The starting design is a 94-residue minibinder modelled against a bacterial YgiT-type zinc finger protein.

Target sequence: MLPRSDRAESIAAPSVQEAMRAWRARHPHATFAEIEVAATRQVAAVRAELIRSALESGEPAIAPDCGACGRAMIRAGIQTRTIITSHQEAVTVRGQRYRCPACGAGLFPPR

Starting design: RRARARARARARARGGAAASEEEDEEIVRLAKRHIRRAKRRSPDVPVSLEIMKDEEDGVPLYSVTLIQGNNYPDFYDPLFSLEELEELLEAIAQ

Modelled complex:
């Protein structure tokens, strides 16, 4: 499959290199340890963005059933939540919330 | 048991957006601390926390879900004030 050459979407690797160059220009006397810390921060930001994107692209095709009532749940709007990852990153994720029309229970479906 | 905590949260919410930002930062710190403790106890299992913030009559409410291994459990309406959430996280940290 050929890459989609007519999209303007950039993937993280070029933007990370530009961010490191800008960082280095602001820190011309950085030690190697400081450079390693800065690089780790850039990678963590990319990791967090990849996680956010993967979670947001996984919307279910079919509304879930309520675990208590068995009724088909209805859409209740887009809502945000924050995930603190195992690598200490705070990731804000938007997702479709569902609500049971019978009992009012709400959930975000599993992904 | 939640009514007193909700009354205090309503008073803080009326203090404006700066108080809400301080609460959000505190929740992140508490969650990070809990994850560090869980990692020390079970270093082979990645542990993540999902925190959802919602409002009821202008009062922020929170819930927390532990994400461990391949589980990503269903998430219901927020039930806790910030103070109740802090107590819950401390209790399960052991």
């Amino acid at each position: 499959m050929l890459p989609r050459s007519d999209r303007a979407e950039s993937i993280a690797a070029p933007s990370v290199q530009e961010a490191m160059r800008a960082w280095r220009a602001r820190h011309p006397h950085a030690t190697f340890a400081e450079i390693e810390v800065a690089a780790t921060r850039q990678v963590a930001a990319v990791r967090a963005e990849l996680i956010r994107s993967a979670l947001e692209s996984g919307e279910p095709a079919i509304a879930p059933d309520c675990g208590a009532c068995g009724r088909a749940m209805i859409r209740a709007g887009i809502q945000t939540r924050t995930i603190i990852t195992s690598h200490q990153e705070a990731v804000t994720v938007r997702g479709q919330r569902y609500r049971c029309p019978a009992c009012g229970a709400g959930l975000f479906p599993p992904r | 048991r939640r009514a007193r905590a909700r009354a205090r949260a309503r008073a803080r919410a009326r203090g404006g957006a700066a108080a809400s930002e301080e609460e959000d930062e505190e929740i992140v710190r508490l969650a990070k601390r809990h994850i560090r403790r869980a990692k020390r106890r079970s270093p082979d299992v990645p542990v993540s926390l999902e925190i959802m913030k919602d409002e009821e009559d202008g009062v922020p409410l929170y819930s927390v879900t532990l994400i461990q291994g391949n589980n990503y459990p269903d998430f219901y309406d927020p039930l806790f004030s910030l103070e109740e959430l802090e107590e819950l996280l401390e209790a399960i940290a052991q």

All structures, and all judgements of whether a change helps or harms binding, are computed rather than measured.

The binder's first strand pairs with a target strand, L49 and I51 forming backbone hydrogen bonds with target I84 and T82. Alongside them, S48 hydrogen-bonds to the backbone of target S86, E50 forms a salt bridge with target R81, and M52 rests against target Q79, R81 and F108. From the binder's second helix, V28, A31 and I35 cover target I84, while K32 meets target Q88. Binder Y72, D74 and Y76 extend the interface.

## Candidate 1

Relative to the parent, initially the starting design, I51H weakens the predicted association. In the parent, I51 pairs through its backbone with target T82; the variant cannot be placed reliably. Histidine offers the same backbone groups, so its more polar side chain may support the strand less well.

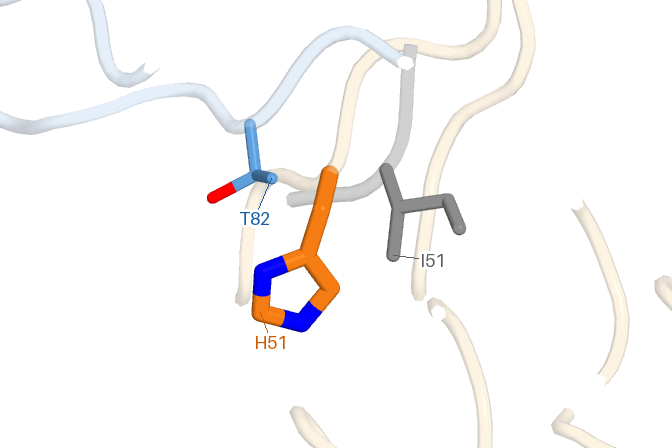
I51H beside target T82, with the old side chain in gray, the new one in orange and the target in blue. The close-ups each come from a single predicted structure, whose polar contacts are dashed; the text goes by what most predictions agree on, which may be fewer bonds.

## Candidate 2

V45T+D54E+P73A is predicted to bind far more strongly than the parent. D54, on the first strand, only grazes target Q79, whereas the longer E54 forms a salt bridge with target R97. Binder positions 45 and 73 make no lasting contact before or after. The binder also shifts: R36 gains a hydrogen bond to target Q88 as K32 loses one, E50 reaches target F108, and Y72 gives up its bond to target R81. The new salt bridge may contribute, but no change is tested alone. This candidate becomes the parent.

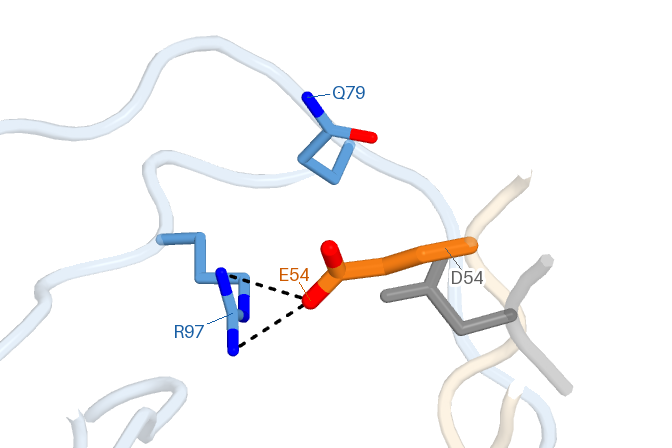
D54E with target Q79 and R97.

## Candidate 3

The computed affinity of K39Y+S48F+I51F comes out far behind the parent's. No dependable binding geometry emerges. Aromatic rings replace K39, which brushes target S86, the strand-pairing I51, and S48, which lies against target T85. Phenylalanine cannot supply serine's side-chain hydrogen bond, and crowding is plausible, though the individual effects are unresolved.

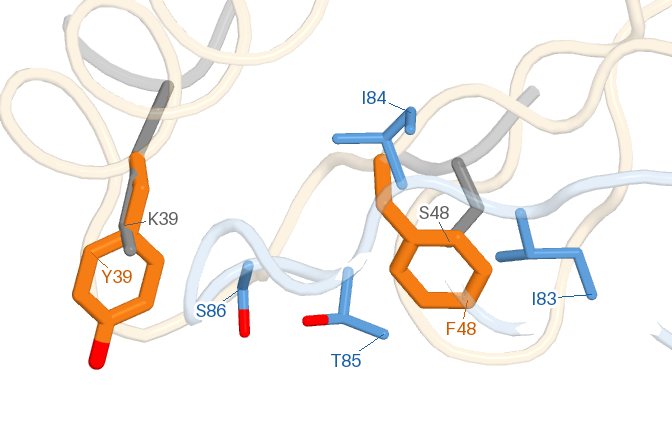
S48F and K39Y with target I83, I84, T85 and S86.

## Candidate 4

With E50L+E54R+T65D, predicted affinity is greatly diminished versus the parent. The original residues all engage target arginines: E50 and E54 form salt bridges with R81 and R97, and T65, on the second strand, hydrogen-bonds to R111. The variant has no reliable placement. Removing one negative charge and reversing another probably suits this basic surface poorly.

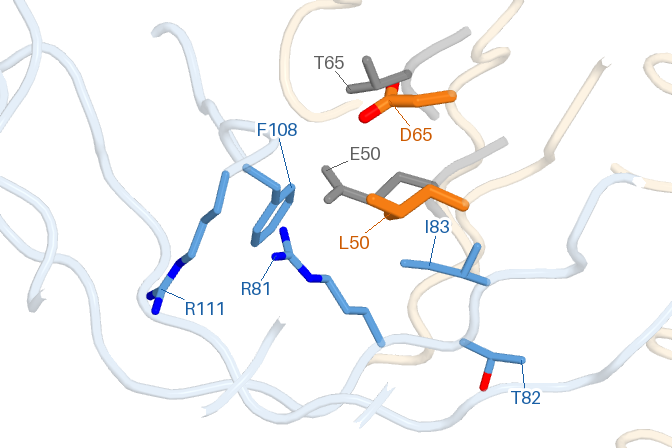
E50L and T65D with target R81, T82, I83, F108 and R111.

## Candidate 5

Introduced into the parent, R1E+M52L+Y72R produces a large loss in modelled binding. L52 keeps methionine's contact with target F108 but exchanges target Q79 and R97 for R81. On the third strand, Y72 lies against target R111, whereas R72 brings a like charge near target R81 and R111, and the salt bridge from binder D74 to R111 disappears. Repulsion is a likely contributor. Binder position 1 stays out of contact.

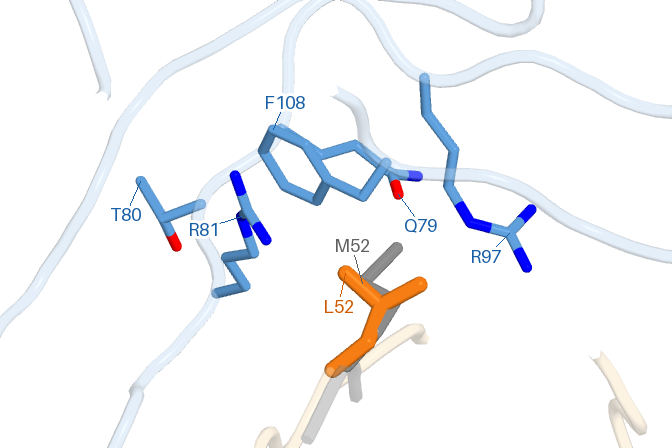
M52L with target Q79, T80, R81, R97 and F108.

## Candidate 6

D77V is expected to make a poorer binder than the parent. Neither aspartate nor valine at this loop position touches the target consistently, so the contacts do not explain the result.

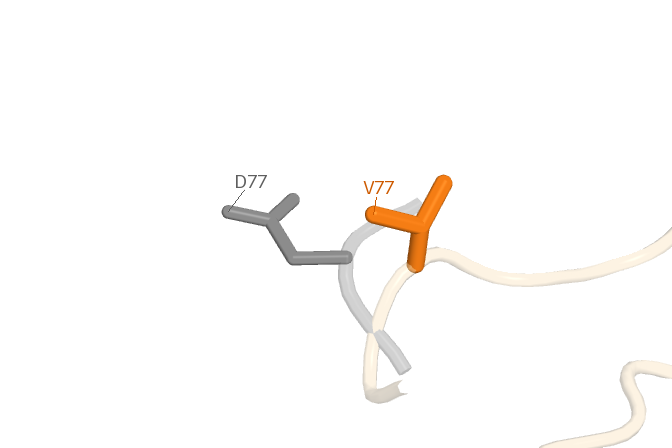
D77V, with the old binder overlaid on the new pose and no target residue near enough to draw.

## Candidate 7

Relative to the parent, I35H greatly weakens the predicted association. I35 projects from the second helix onto target S86 and Q88; with histidine, no trustworthy complex is obtained. A flat, polar ring may fit poorly into space occupied by an aliphatic side chain.

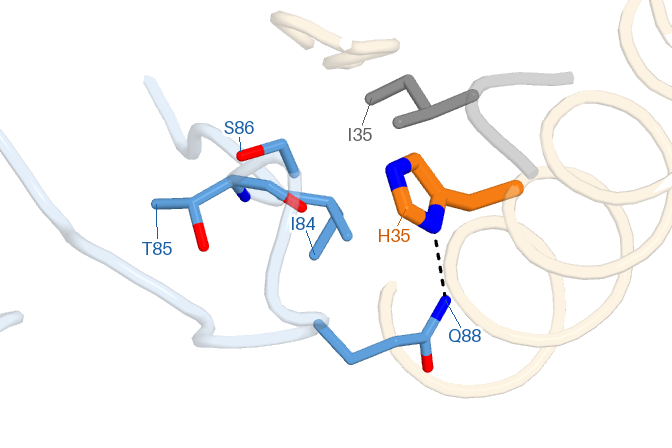
I35H with target I84, T85, S86 and Q88.

## Candidate 8

Y76D is weaker than the parent in computed binding. The loop tyrosine leans on target A105, while aspartate finds no stable partner, and binder E50 loses contact with target F108. The short, charged side chain presumably cannot replace the ring's packing surface.

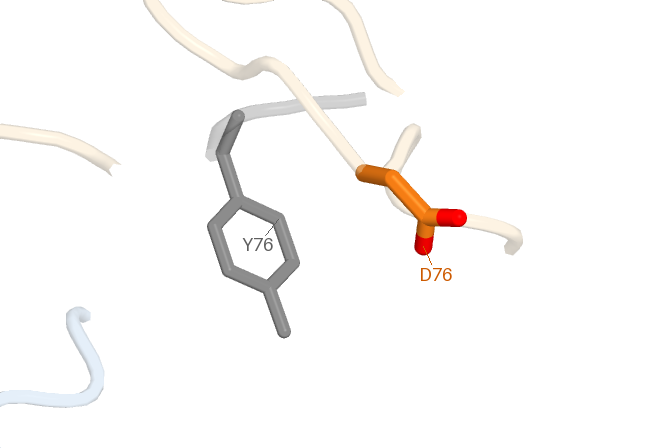
Y76D, with the old binder overlaid on the new pose and no target residue near enough to draw.

## Candidate 9

The predicted affinity of L49S falls far behind the parent's. Serine keeps the backbone hydrogen bond to target I84 and even packs against that residue, but the binder shifts. K32 and I51 move onto target I84 as A31 leaves it, and I35 loses target S86 and Q88. Leucine may therefore help hold the helix in position relative to the strand.

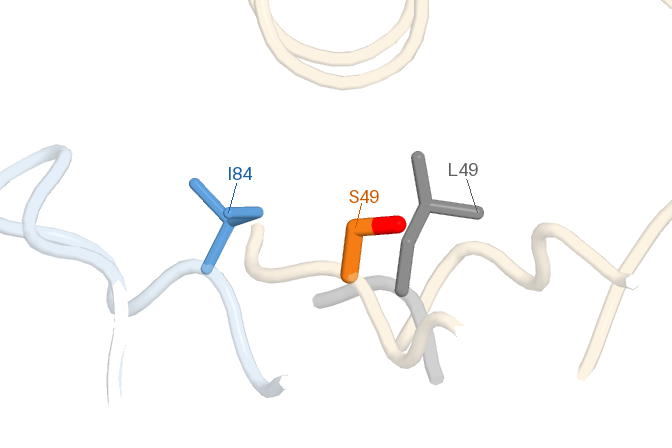
L49S with target I84.

## Candidate 10

With Y76H, modelled affinity is diminished versus the parent. Like aspartate, histidine loses the contact with target A105, and binder E50 again leaves target F108, although M52 gains target R81. A smaller, more polar ring appears insufficient here.

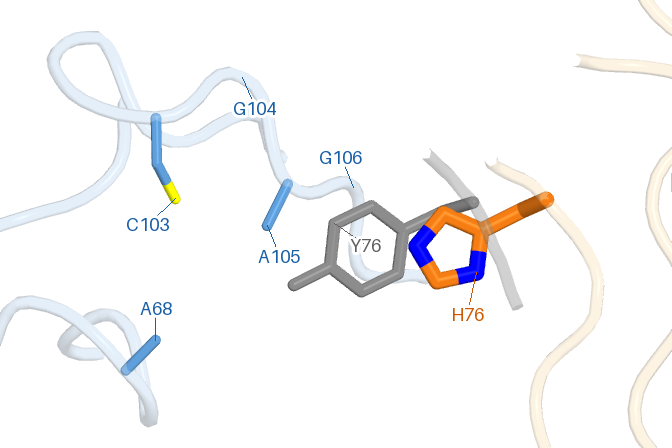
Y76H with target A68, C103, G104, A105 and G106.

## Candidate 11

Introduced into the parent, L49V+E50A+Y72M produces a large predicted loss in binding. V49 preserves the backbone bond to target I84. A50 still touches target R81 but loses the salt bridge and the packing against target I83 and F108. M72 does not hold target R111, and binder D74 loses its salt bridge there. Strand pairing seems unable to compensate for the missing side-chain interactions.

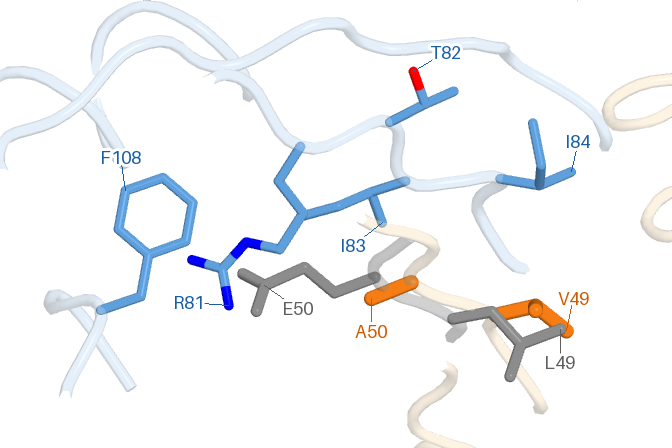
E50A and L49V with target R81, T82, I83, I84 and F108.

## Candidate 12

E23D is expected to make a better binder than the parent. The change shortens an acidic side chain in the second helix. Neither residue has a persistent target contact, so the interface offers no explanation. This candidate becomes the parent.

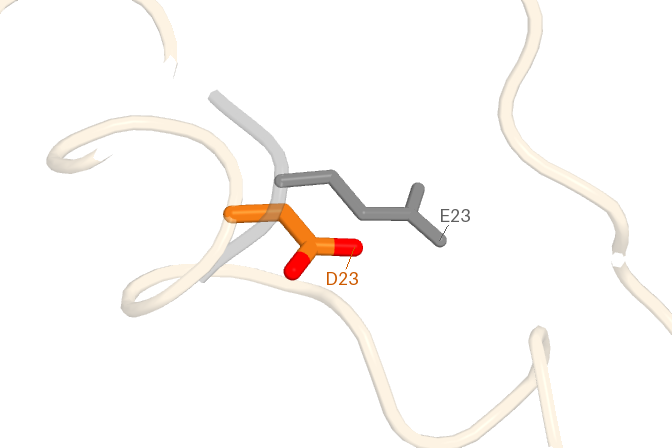
E23D, with no target residue near enough to draw.

## Candidate 13

Relative to the parent, R36K+S48N+Y72S sharply weakens the computed association. In the parent, R36 hydrogen-bonds to target Q88, S48 bonds to the backbone of target S86, and Y72 lies against target R111. The variant's placement is uncertain. Altered hydrogen-bond geometry and loss of the ring could each contribute.

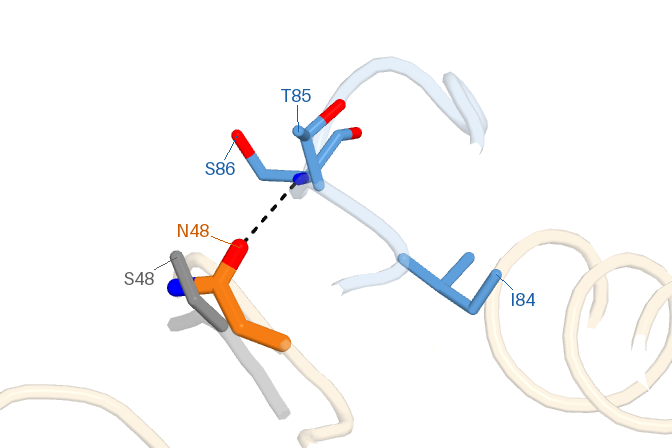
S48N with target I84, T85 and S86.

## Candidate 14

I35V+E50F+Y76Q is predicted to bind far more weakly than the parent. V35 retains isoleucine's contacts with target I84, S86 and Q88, although binder V28 loses target I84. F50 still meets target R81 and I83 but lacks the salt bridge and the contact with target F108, and Q76 lets go of target A105. These losses suggest roles for positions 50 and 76 without showing that valine is harmless.

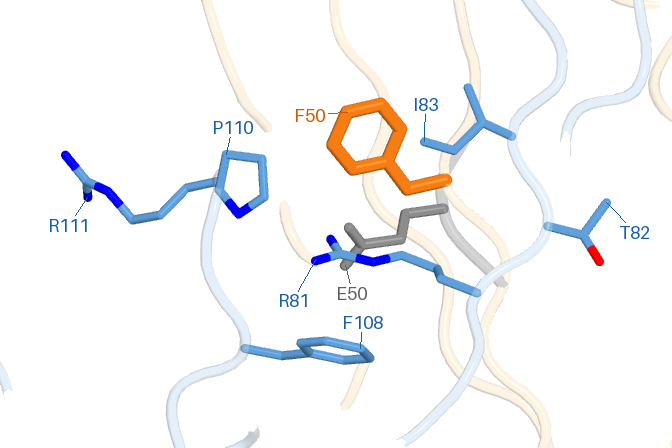
E50F with target R81, T82, I83, F108, P110 and R111.

## Candidate 15

The modelled affinity of I35Q comes out far behind the parent's. Glutamine keeps target Q88 and adds a hydrogen bond to the backbone of target T85, but gives up packing against target I84 and S86. Binder A31 also leaves target I84, and R36 loses its bond to target Q88. New backbone bonds from K32 and K53 to target Q88 and Q79 apparently do not offset the disturbed helix packing.

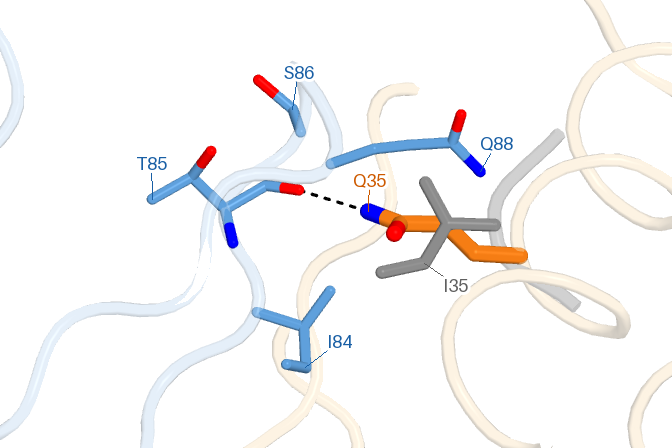
I35Q with target I84, T85, S86 and Q88.

## Candidate 16

With Y72Q, predicted affinity is greatly diminished versus the parent. Glutamine only skims target R111, where tyrosine packs. Binder D74 loses its salt bridge to that arginine, while E50 and M52 lose target F108 and R97, respectively. The ring may hold target R111 in place for D74, consistent with the same bridge disappearing in the R72 and M72 variants.

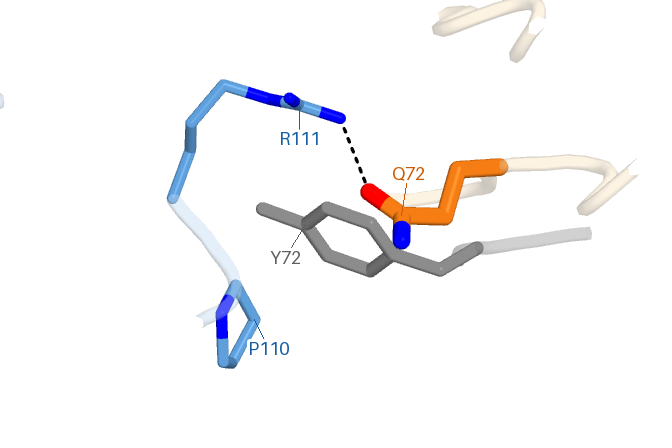
Y72Q with target P110 and R111.

## Final design and target preferences

The best design is candidate 12, which carries E23D+V45T+D54E+P73A. It is predicted to bind far better than the starting design, with a confidently modelled interface.

Final sequence: RRARARARARARARGGAAASEEDDEEIVRLAKRHIRRAKRRSPDTPVSLEIMKEEEDGVPLYSVTLIQGNNYADFYDPLFSLEELEELLEAIAQ

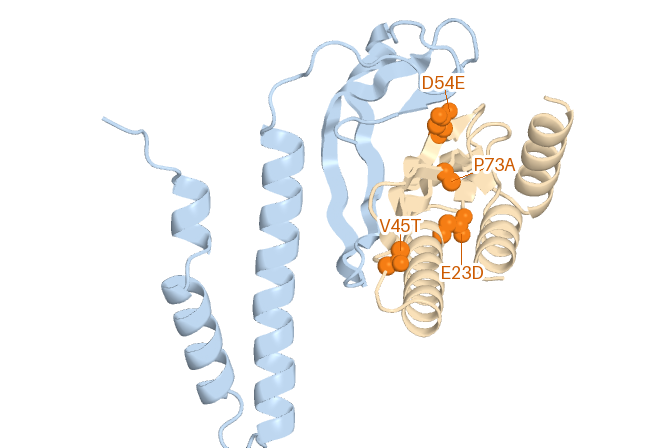
The final complex, with the target in pale blue, the binder in pale orange and side chains that differ from the start as orange spheres.

The predictions favor a binder that pairs a strand with target T82 and I84 and covers I84 with nonpolar helix residues V28, A31 and I35. Leucine at 49 and isoleucine at 51 are preferred to the polar replacements tried, even though both bond through their backbones. A small S48 and a long R36 supply hydrogen bonds to target S86 and Q88, although neither is tested alone.

Around the target's arginines, the predictions favor acidic groups supported by packing: E50 at target R81, M52 against target R97 and F108, and Y72 with D74 at target R111. Tyrosine is also preferred at 76, against target A105. E54 belongs to the favorable triple change, but its salt bridge is not among the final contacts. The changes to avoid are polar residues at binder positions 35, 49 and 51, loss of either interface tyrosine, and valine at 77. Combined changes also argue against bulk at 48, loss of the charge at 50, and positive charge at 54 or 72.